# Reading side-chain changes in a minibinder against a Bacillus DUF1934 protein

The target, a DUF1934 domain-containing protein from Bacillus: MPLDMTVDIDLKMQINGMSLFERDVEGLADSIDQKRTVKIHLSTVITNDEEKEEFELVLFGEYFEKGGSVYLKYTEVQEEGTVRTIVKMSGEEAVILRNGAVKSRLVFDKNHPMSGSYDSPYGTLLLNTITRNMDRYTYSEKPLNGRLALTYDLFMQGKFLGIYSLTITFKEVKNV

The starting minibinder, 63 residues long: GEKHVKKFYLIRKGGYFYFLIESFEKDDDDELTITRELYRQREDDPDDVELLSRRTVTVDLNQ

Here is the predicted structure of the unmutated complex.
């Protein structure tokens, strides 16, 4: 059997713990007084065998810092409803949480394979990431700006989906 | 089976509107097929919709 009861129990507990983490992070974002409005540009390139796919997203969101971590929060309005996204950047780790009409968790560690999840209509799917490269910076002077660039392998239920290159840039919006 | 579809709005660029469609289909053997399609649509001609890419993965729900 690919999975036994012990592994299933561990995955279920991990997913439940991340759900509680997702709620805690959303509550933290709502309570932060010093949020700054940023323009966010997200670009993803997916390579699988000799095929490439590229897509972009541009929107406005919020930037805040807590406990040595940098956070971006933004909301997408889609046909099925809203999707709230939080990007947490800390040291050599990053987490991308999506909640609402899409529920997923991607976790990145420069030194270790990581586990995440994607909620499909037919159940929660296991995601795995192997980070090949992570570069980031935050320039906190005026105007605030920064970047997160990730290159990683993505697996779903053990199946390789491709090499993902994700770049997120953000820049503070001026009151003019 | 039943087909669940999600549509994601992306970016407007170069006179086009870009969007993704994800679909989910489960068969009788508990295999889930997920298809992601990237489209663009001309802003000045809504009937001009072009498929840019399609990627499909099939996973076992009873892994």
């Amino acid at each position: 059997m690919p999975l036994d009861m012990t592994v299933d129990i561990d995955l279920k507990m991990q997913i439940n713990g991340m759900s509680l983490f997702e709620r805690d992070v959303e509550g933290l974002a709502d309570s932060i007084d010093q949020k700054r409005t940023v323009k966010i540009h997200l670009s993803t390139v997916i390579t699988n065998d000799e095929e490439k796919e590229e897509f972009e997203l541009v929107l406005f969101g919020e930037y805040f810092e807590k406990g040595g971590s940098v956070y971006l929060k933004y909301t997408e309005v889609q046909e099925e409803g809203t999707v709230r996204t939080i990007v947490k950047m800390s040291g050599e780790e990053a987490v991308i949480l999506r909640n609402g009409a899409v529920k997923s968790r991607l976790v990145f560690d420069k030194n270790h394979p990581m586990s995440g999840s994607y909620d499909s209509p037919y159940g929660t799917l296991l995601l795995n990431t192997i980070t090949r490269n992570m570069d980031r910076y935050t320039y906190s002077e005026k105007p605030l700006n920064g970047r997160l660039a990730l290159t990683y392998d993505l697996f779903m239920q053990g199946k390789f989906l491709g090499i993902y290159s994700l770049t997120i840039t953000f820049k503070e919006v001026k009151n003019v | 089976g039943e087909k669940h579809v999600k549509k994601f709005y992306l970016i407007r660029k170069g006179g086009y509107f870009y969007f993704l469609i994800e679909s989910f289909e489960k068969d009788d053997d508990d295999e889930l097929t997920i298809t992601r399609e990237l489209y663009r649509q001309r802003e000045d001609d809504p009937d001009d919709v072009e498929l840019l890419s399609r990627r499909t993965v099939t996973v076992d729900l009873n892994q």

The binder lays four strands across a site built from target strands and loops. On the target, Phe55 sits among the acidic Glu51, Glu53 and Glu56, and Gln78, Glu79 and Glu80 form a second polar stretch. The site also includes a patch running from Tyr118 to Leu126 and a segment from Met156 to Tyr164.

Each variant is compared with the baseline, the best design up to that point. Every structure here, and every gain, loss or tie, is computed rather than measured.

## 1. K7E and K13I

Binder Lys7 touches target Glu79 and makes a backbone hydrogen bond to Glu80, while binder Lys13 forms a salt bridge with target Glu56. Would dropping K7E with K13I from the panel mean missing a better predicted binder?

No, drop it; predicted binding declines sharply, and no reliable pose emerges. Removing two positive charges and adding a negative one beside glutamates is a likely cause, though neither change is tested alone.

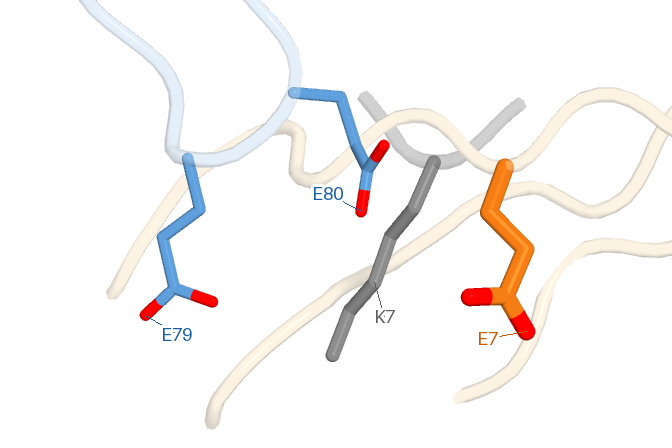
K7E with target Glu79 and Glu80, showing the old side chain in gray, the new in orange and the target in blue. Each close-up shows one of several predicted models, with close polar atoms joined by dashes; the text follows the consensus of the predictions, so the two can differ.

## 2. L20E and R36A

Binder Leu20 rests on target Phe55, and binder Arg36 pairs with target Glu53. Is the L20E and R36A variant expected to bind worse?

Yes, much worse, and its placement on the target is uncertain. A charge against an aromatic ring, the missing salt bridge, or both could be responsible.

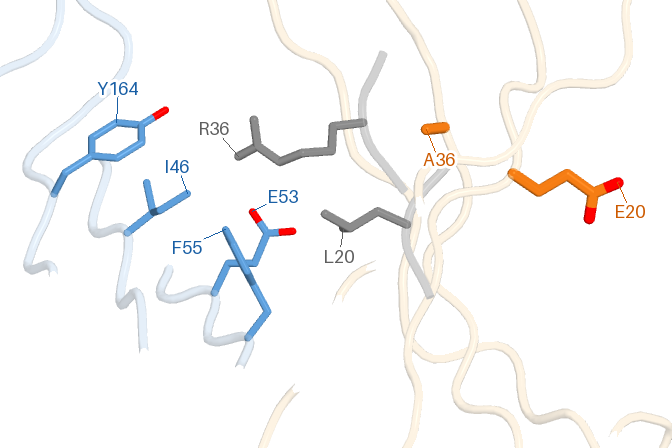
R36A and L20E overlaid on the baseline pose, with target Glu53 and Phe55.

## 3. K6H and K26L

Binder Lys6 lies against target Glu80, and binder Lys26 against target Tyr122. Up, down, or flat: predicted binding after K6H and K26L?

Down. Both new residues keep the same partners, and binder Lys7 even gains a salt bridge with target Glu79, so the contacts do not explain the decline.

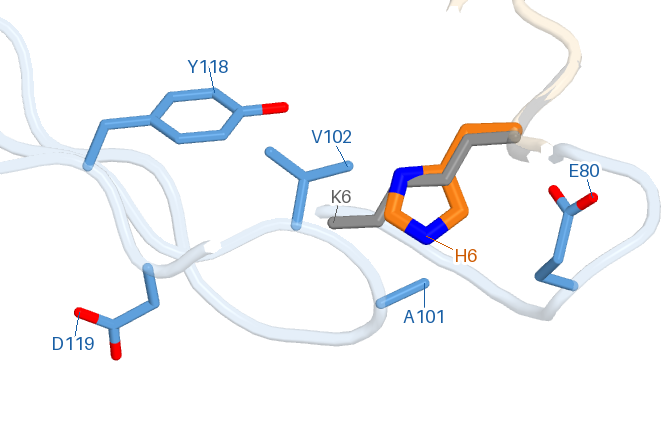
K6H with target Glu80, Ala101 and Val102.

## 4. R55H

Binder Arg55, on the fourth strand, forms a salt bridge with target Glu53. Is the modelled effect of R55H on affinity enhancing, neutral, or detrimental?

Strongly detrimental. His55 hydrogen-bonds to that glutamate, but the salt bridge goes, along with other contacts including binder Ser53's hydrogen bond to it. A shorter, mostly uncharged histidine seems a poor substitute for arginine here.

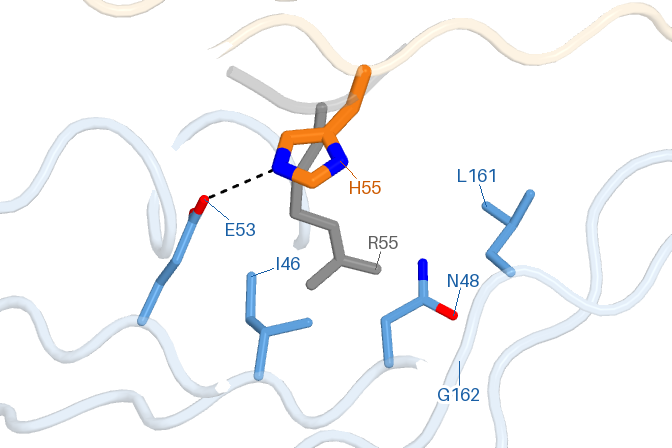
R55H with target Ile46, Glu53 and Leu161.

## 5. L10I

Binder Leu10, on the first strand, packs against target Phe55. Would leaving out L10I cost us a better predicted binder?

No, leave it out; predicted binding declines. Ile10 still meets the ring, but binder Tyr9 and Ser53 lose their packing against target Gln78 and Glu53, respectively. Isoleucine branches nearer the backbone, which may alter how the strand sits.

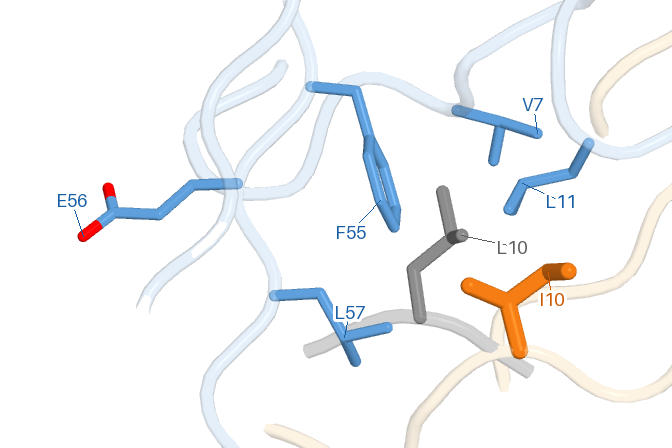
L10I with target Phe55, Glu56 and Leu57.

## 6. F8I

Binder Phe8 touches target Gln78 and Val102. Is the F8I variant predicted to bind worse?

No, about equally, and the baseline stays. Ile8 keeps only the Gln78 contact, while binder Lys7 gains a backbone hydrogen bond with target Glu79 and binder Tyr9 reaches target Val77. The aromatic ring appears dispensable, perhaps because its neighbours compensate.

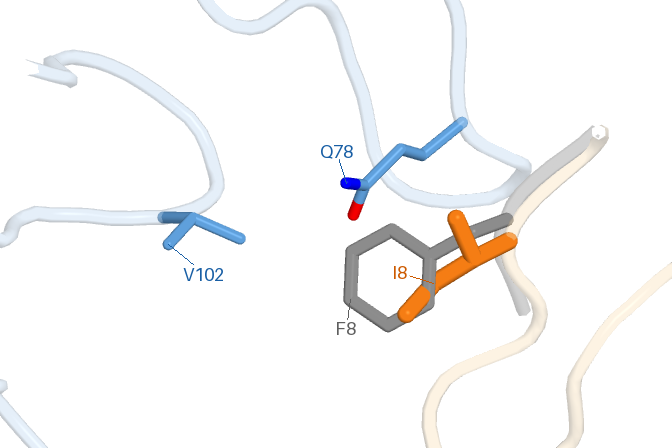
F8I with target Gln78 and Val102.

## 7. F8D and E25M

Binder Phe8 sits against target Gln78 and Val102, whereas binder Glu25 only grazes target Tyr122. Does computed binding go up, down, or stay flat after F8D and E25M?

Far down. Asp8 lies near the like charge of target Glu80, and Met25 finds no lasting partner. The binder shifts, and its Arg36 loses the salt bridge with target Glu53. Repulsion is plausible, but this variant cannot separate the two changes.

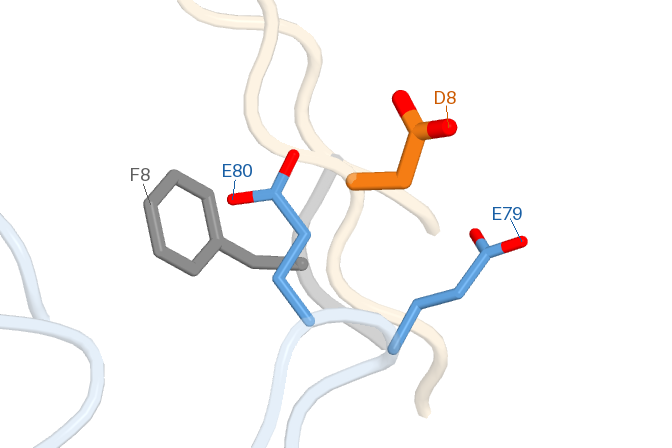
F8D with target Glu79 and Glu80, the baseline binder overlaid on the variant's pose.

## 8. L32Y

Binder Leu32, on the third strand, nestles against target Tyr122 and Leu125. How would you classify L32Y for predicted affinity: enhancing, neutral, or detrimental?

Detrimental, by a wide margin. Tyr32 keeps both partners and adds a hydrogen bond to target Ser120, so the contacts offer no clear reason. The larger, more polar side chain may fit this patch poorly.

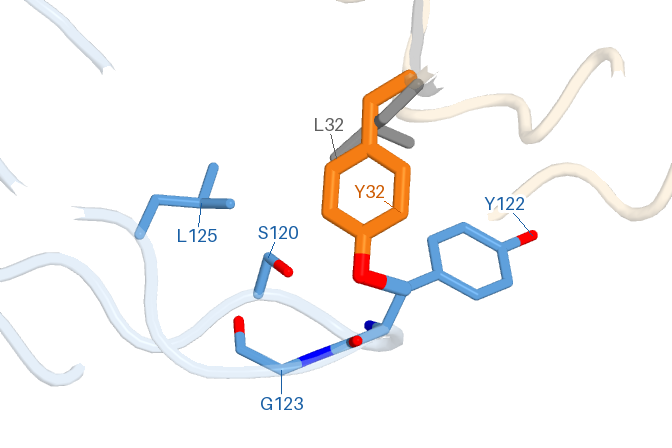
L32Y with target Ser120, Tyr122 and Leu125.

## 9. R36Y

Binder Arg36 reaches from the third strand to pair with target Glu53. If we set R36Y aside, do we miss a better predicted binder?

No; predicted binding falls steeply. Tyr36 hydrogen-bonds to target Tyr118 instead, the binder moves, and its first strand loses contacts with target Phe55 and Glu56. Both variants that replace Arg36 fare badly, suggesting that its salt bridge helps hold the pose.

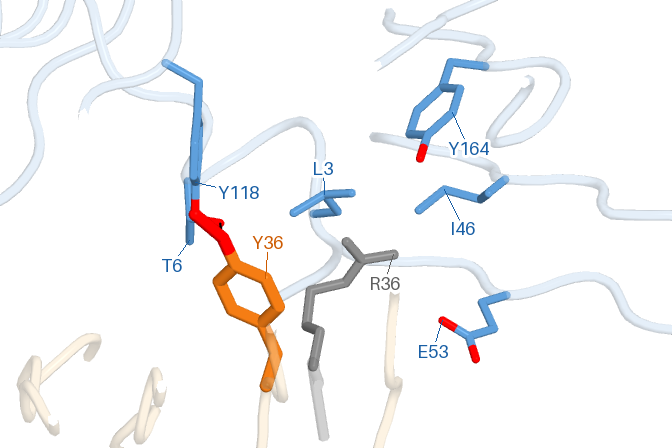
R36Y with target Glu53, Tyr118 and Tyr164.

## 10. Y9D and Q63F

Binder Tyr9 lies against target Gln78 and Glu79, and the binder's terminal Gln63 touches target Gln157. Is the Y9D and Q63F variant expected to bind worse?

No, better, and it becomes the baseline. Asp9 makes a backbone hydrogen bond to target Gln78, Phe63 spreads across target Leu126, Gln157 and Gly158, and binder Leu61 meets target Tyr122. The ring's broader packing may help, but the gain belongs to the pair.

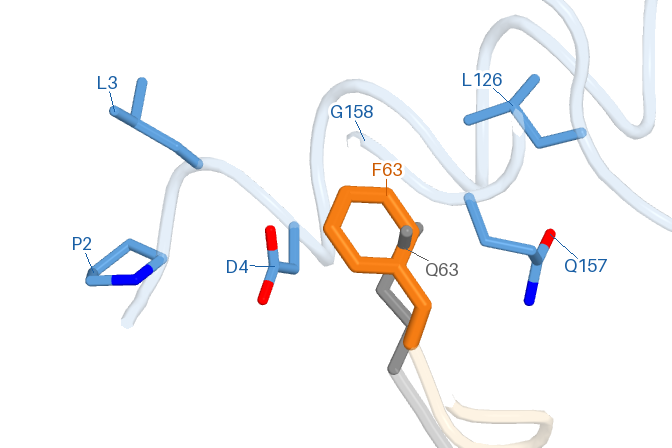
Q63F with target Leu126, Gln157 and Gly158.

## 11. I11N and K26W

Binder Ile11 leans on target Glu56, and binder Lys26 on target Tyr122. Up, down, or flat: modelled binding after I11N and K26W?

Sharply down, with no dependable pose to inspect. Asparagine generally suits strands less well than isoleucine, and tryptophan may crowd the target loop; either could contribute.

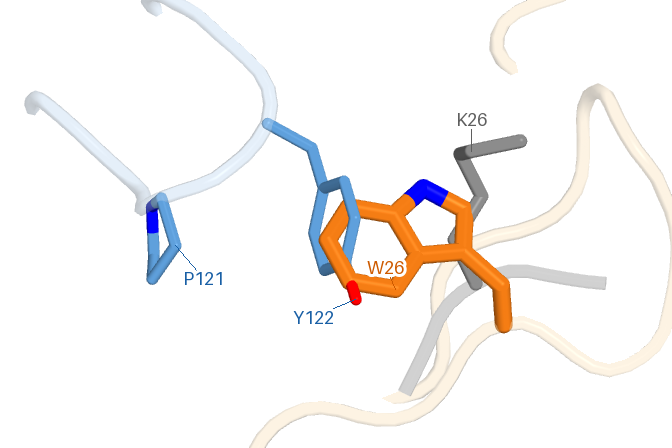
K26W overlaid on the baseline pose, with target Pro121 and Tyr122.

## 12. L38H

Binder Leu38, on the third strand, contacts target Phe55. Is the predicted effect of L38H on affinity enhancing, neutral, or detrimental?

Enhancing, so L38H joins Y9D and Q63F in the baseline. His38 touches the same phenylalanine, and no new contact accounts for the gain. A polar ring may suit an aromatic partner surrounded by glutamates.

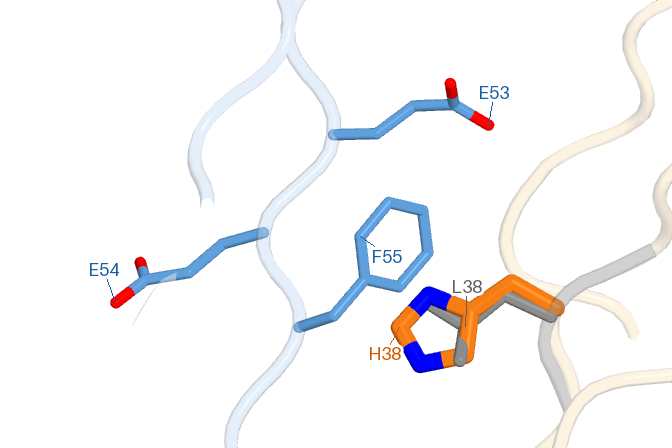
L38H with target Glu53, Glu54 and Phe55.

## 13. V59Q

Binder Val59 fits against target Met156, Gln157 and Lys159. Would dropping V59Q mean overlooking a better predicted binder?

No, drop it; predicted binding weakens greatly. Gln59 hydrogen-bonds to the backbone of target Met156, but binder Asp60 loses its backbone bond to target Gln157, and binder Phe63 leaves target Leu126 and Gly158. Compact valine probably keeps the binder's tail seated.

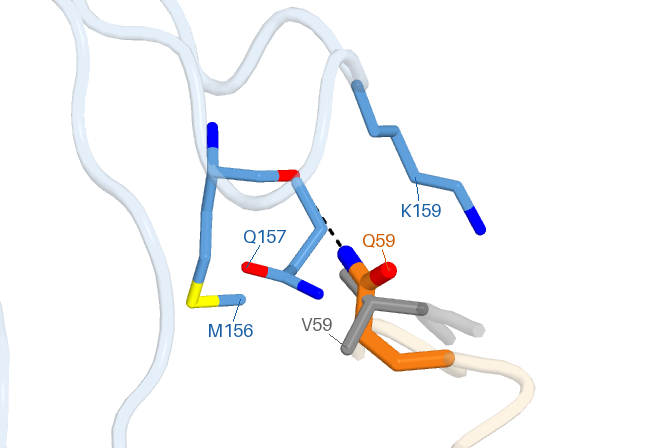
V59Q with target Met156, Gln157 and Lys159.

## 14. F8D

In the current baseline, binder Phe8 rests on target Val102. Is F8D on its own expected to bind the target worse?

Yes, worse. Asp8 hydrogen-bonds to target Gln78 but again approaches Glu80, and binder Asp9 loses its backbone bond to target Gln78. Since isoleucine is tolerated here, the negative charge is a likelier problem than the missing ring.

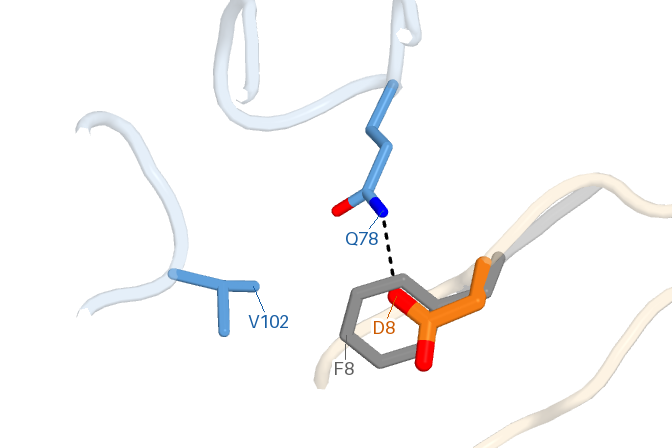
F8D with target Gln78 and Val102.

## 15. L20Y

Binder Leu20, on the second strand, meets target Phe55. Up, down, or flat: predicted binding after L20Y?

Flat, so the baseline keeps leucine. Tyr20 preserves the contact, suggesting that this position has room for a larger side chain that can still pack against the ring.

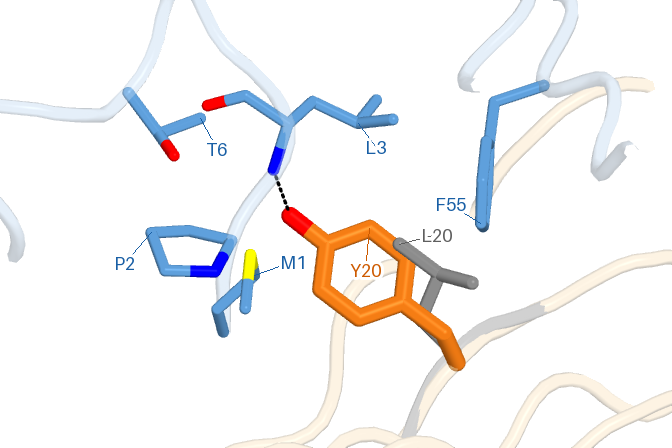
L20Y with target Leu3, Thr6 and Phe55.

## 16. I11K

Binder Ile11 touches target Glu56 and Val58, and also bonds with that glutamate backbone to backbone. For computed affinity, is I11K enhancing, neutral, or detrimental?

Highly detrimental. Lys11 trades those contacts for a salt bridge with target Glu56. Binder Leu10 also leaves target Phe55, and binder Arg55 leaves target Glu51. The new charge pair apparently cannot replace the strand pairing and packing that isoleucine supports.

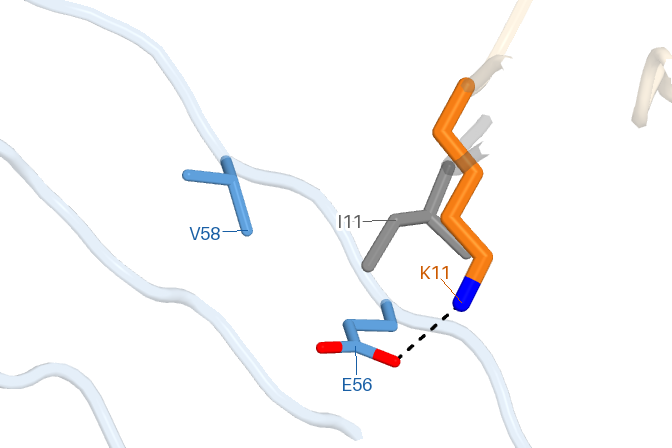
I11K with target Glu56 and Val58.

## 17. H38L and F63Q

Binder His38 contacts target Phe55, and binder Phe63 covers target Leu126, Gln157 and Gly158. Would skipping H38L with F63Q, which restores two starting residues, mean missing a better predicted binder?

No, skip it; predicted binding declines. Leu38 only brushes target Glu54 and Phe55, and Gln63 retains just target Gln157. This supports keeping His38 and Phe63 together, without separating their contributions.

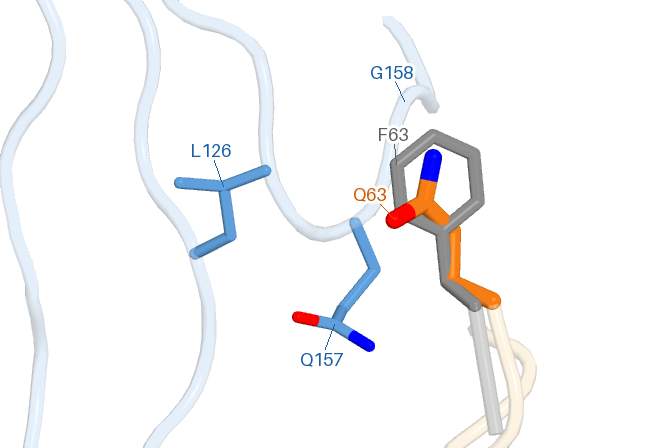
F63Q with target Leu126, Gln157 and Gly158.

## What this target wants from a binder

The best design comes from variant 12, carries Y9D, L38H and Q63F, and is predicted to bind far better than the start, with a confidently modelled interface.

Its sequence: GEKHVKKFDLIRKGGYFYFLIESFEKDDDDELTITREHYRQREDDPDDVELLSRRTVTVDLNF

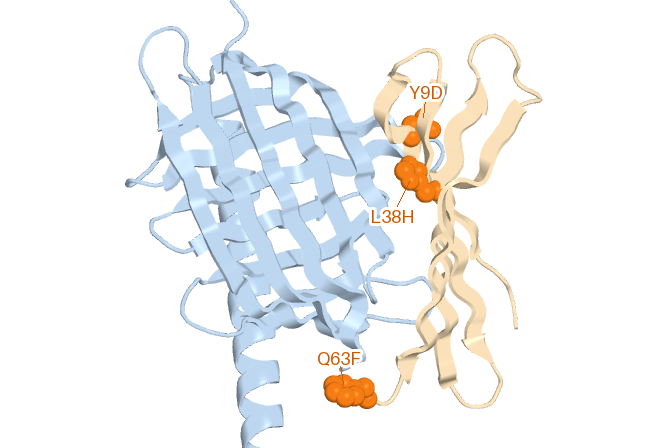
The final complex, with the target pale blue, the binder pale orange and the Y9D, L38H and Q63F side chains as orange spheres.

The predictions favor arginines at binder positions 36 and 55, facing target Glu53. Around target Phe55, they favor leucine at binder position 10, histidine at 38, and leucine or tyrosine at 20. Nonpolar Ile11, Leu32 and Val59 appear to seat the binder's strands, while its Phe63 extends the packing to target Leu126 and Gly158. Binder Asp9 is carried along, though its own contribution remains unresolved.

The predictions accept phenylalanine or isoleucine at binder position 8 but disfavor an acid there, near target Glu80. They also argue against replacing binder Lys7 and Lys13 together. Above all, they discourage trading a well-fitted nonpolar side chain for an extra polar bond: Tyr32, Gln59 and Lys11 each give the binder one, and each is predicted to bind far worse.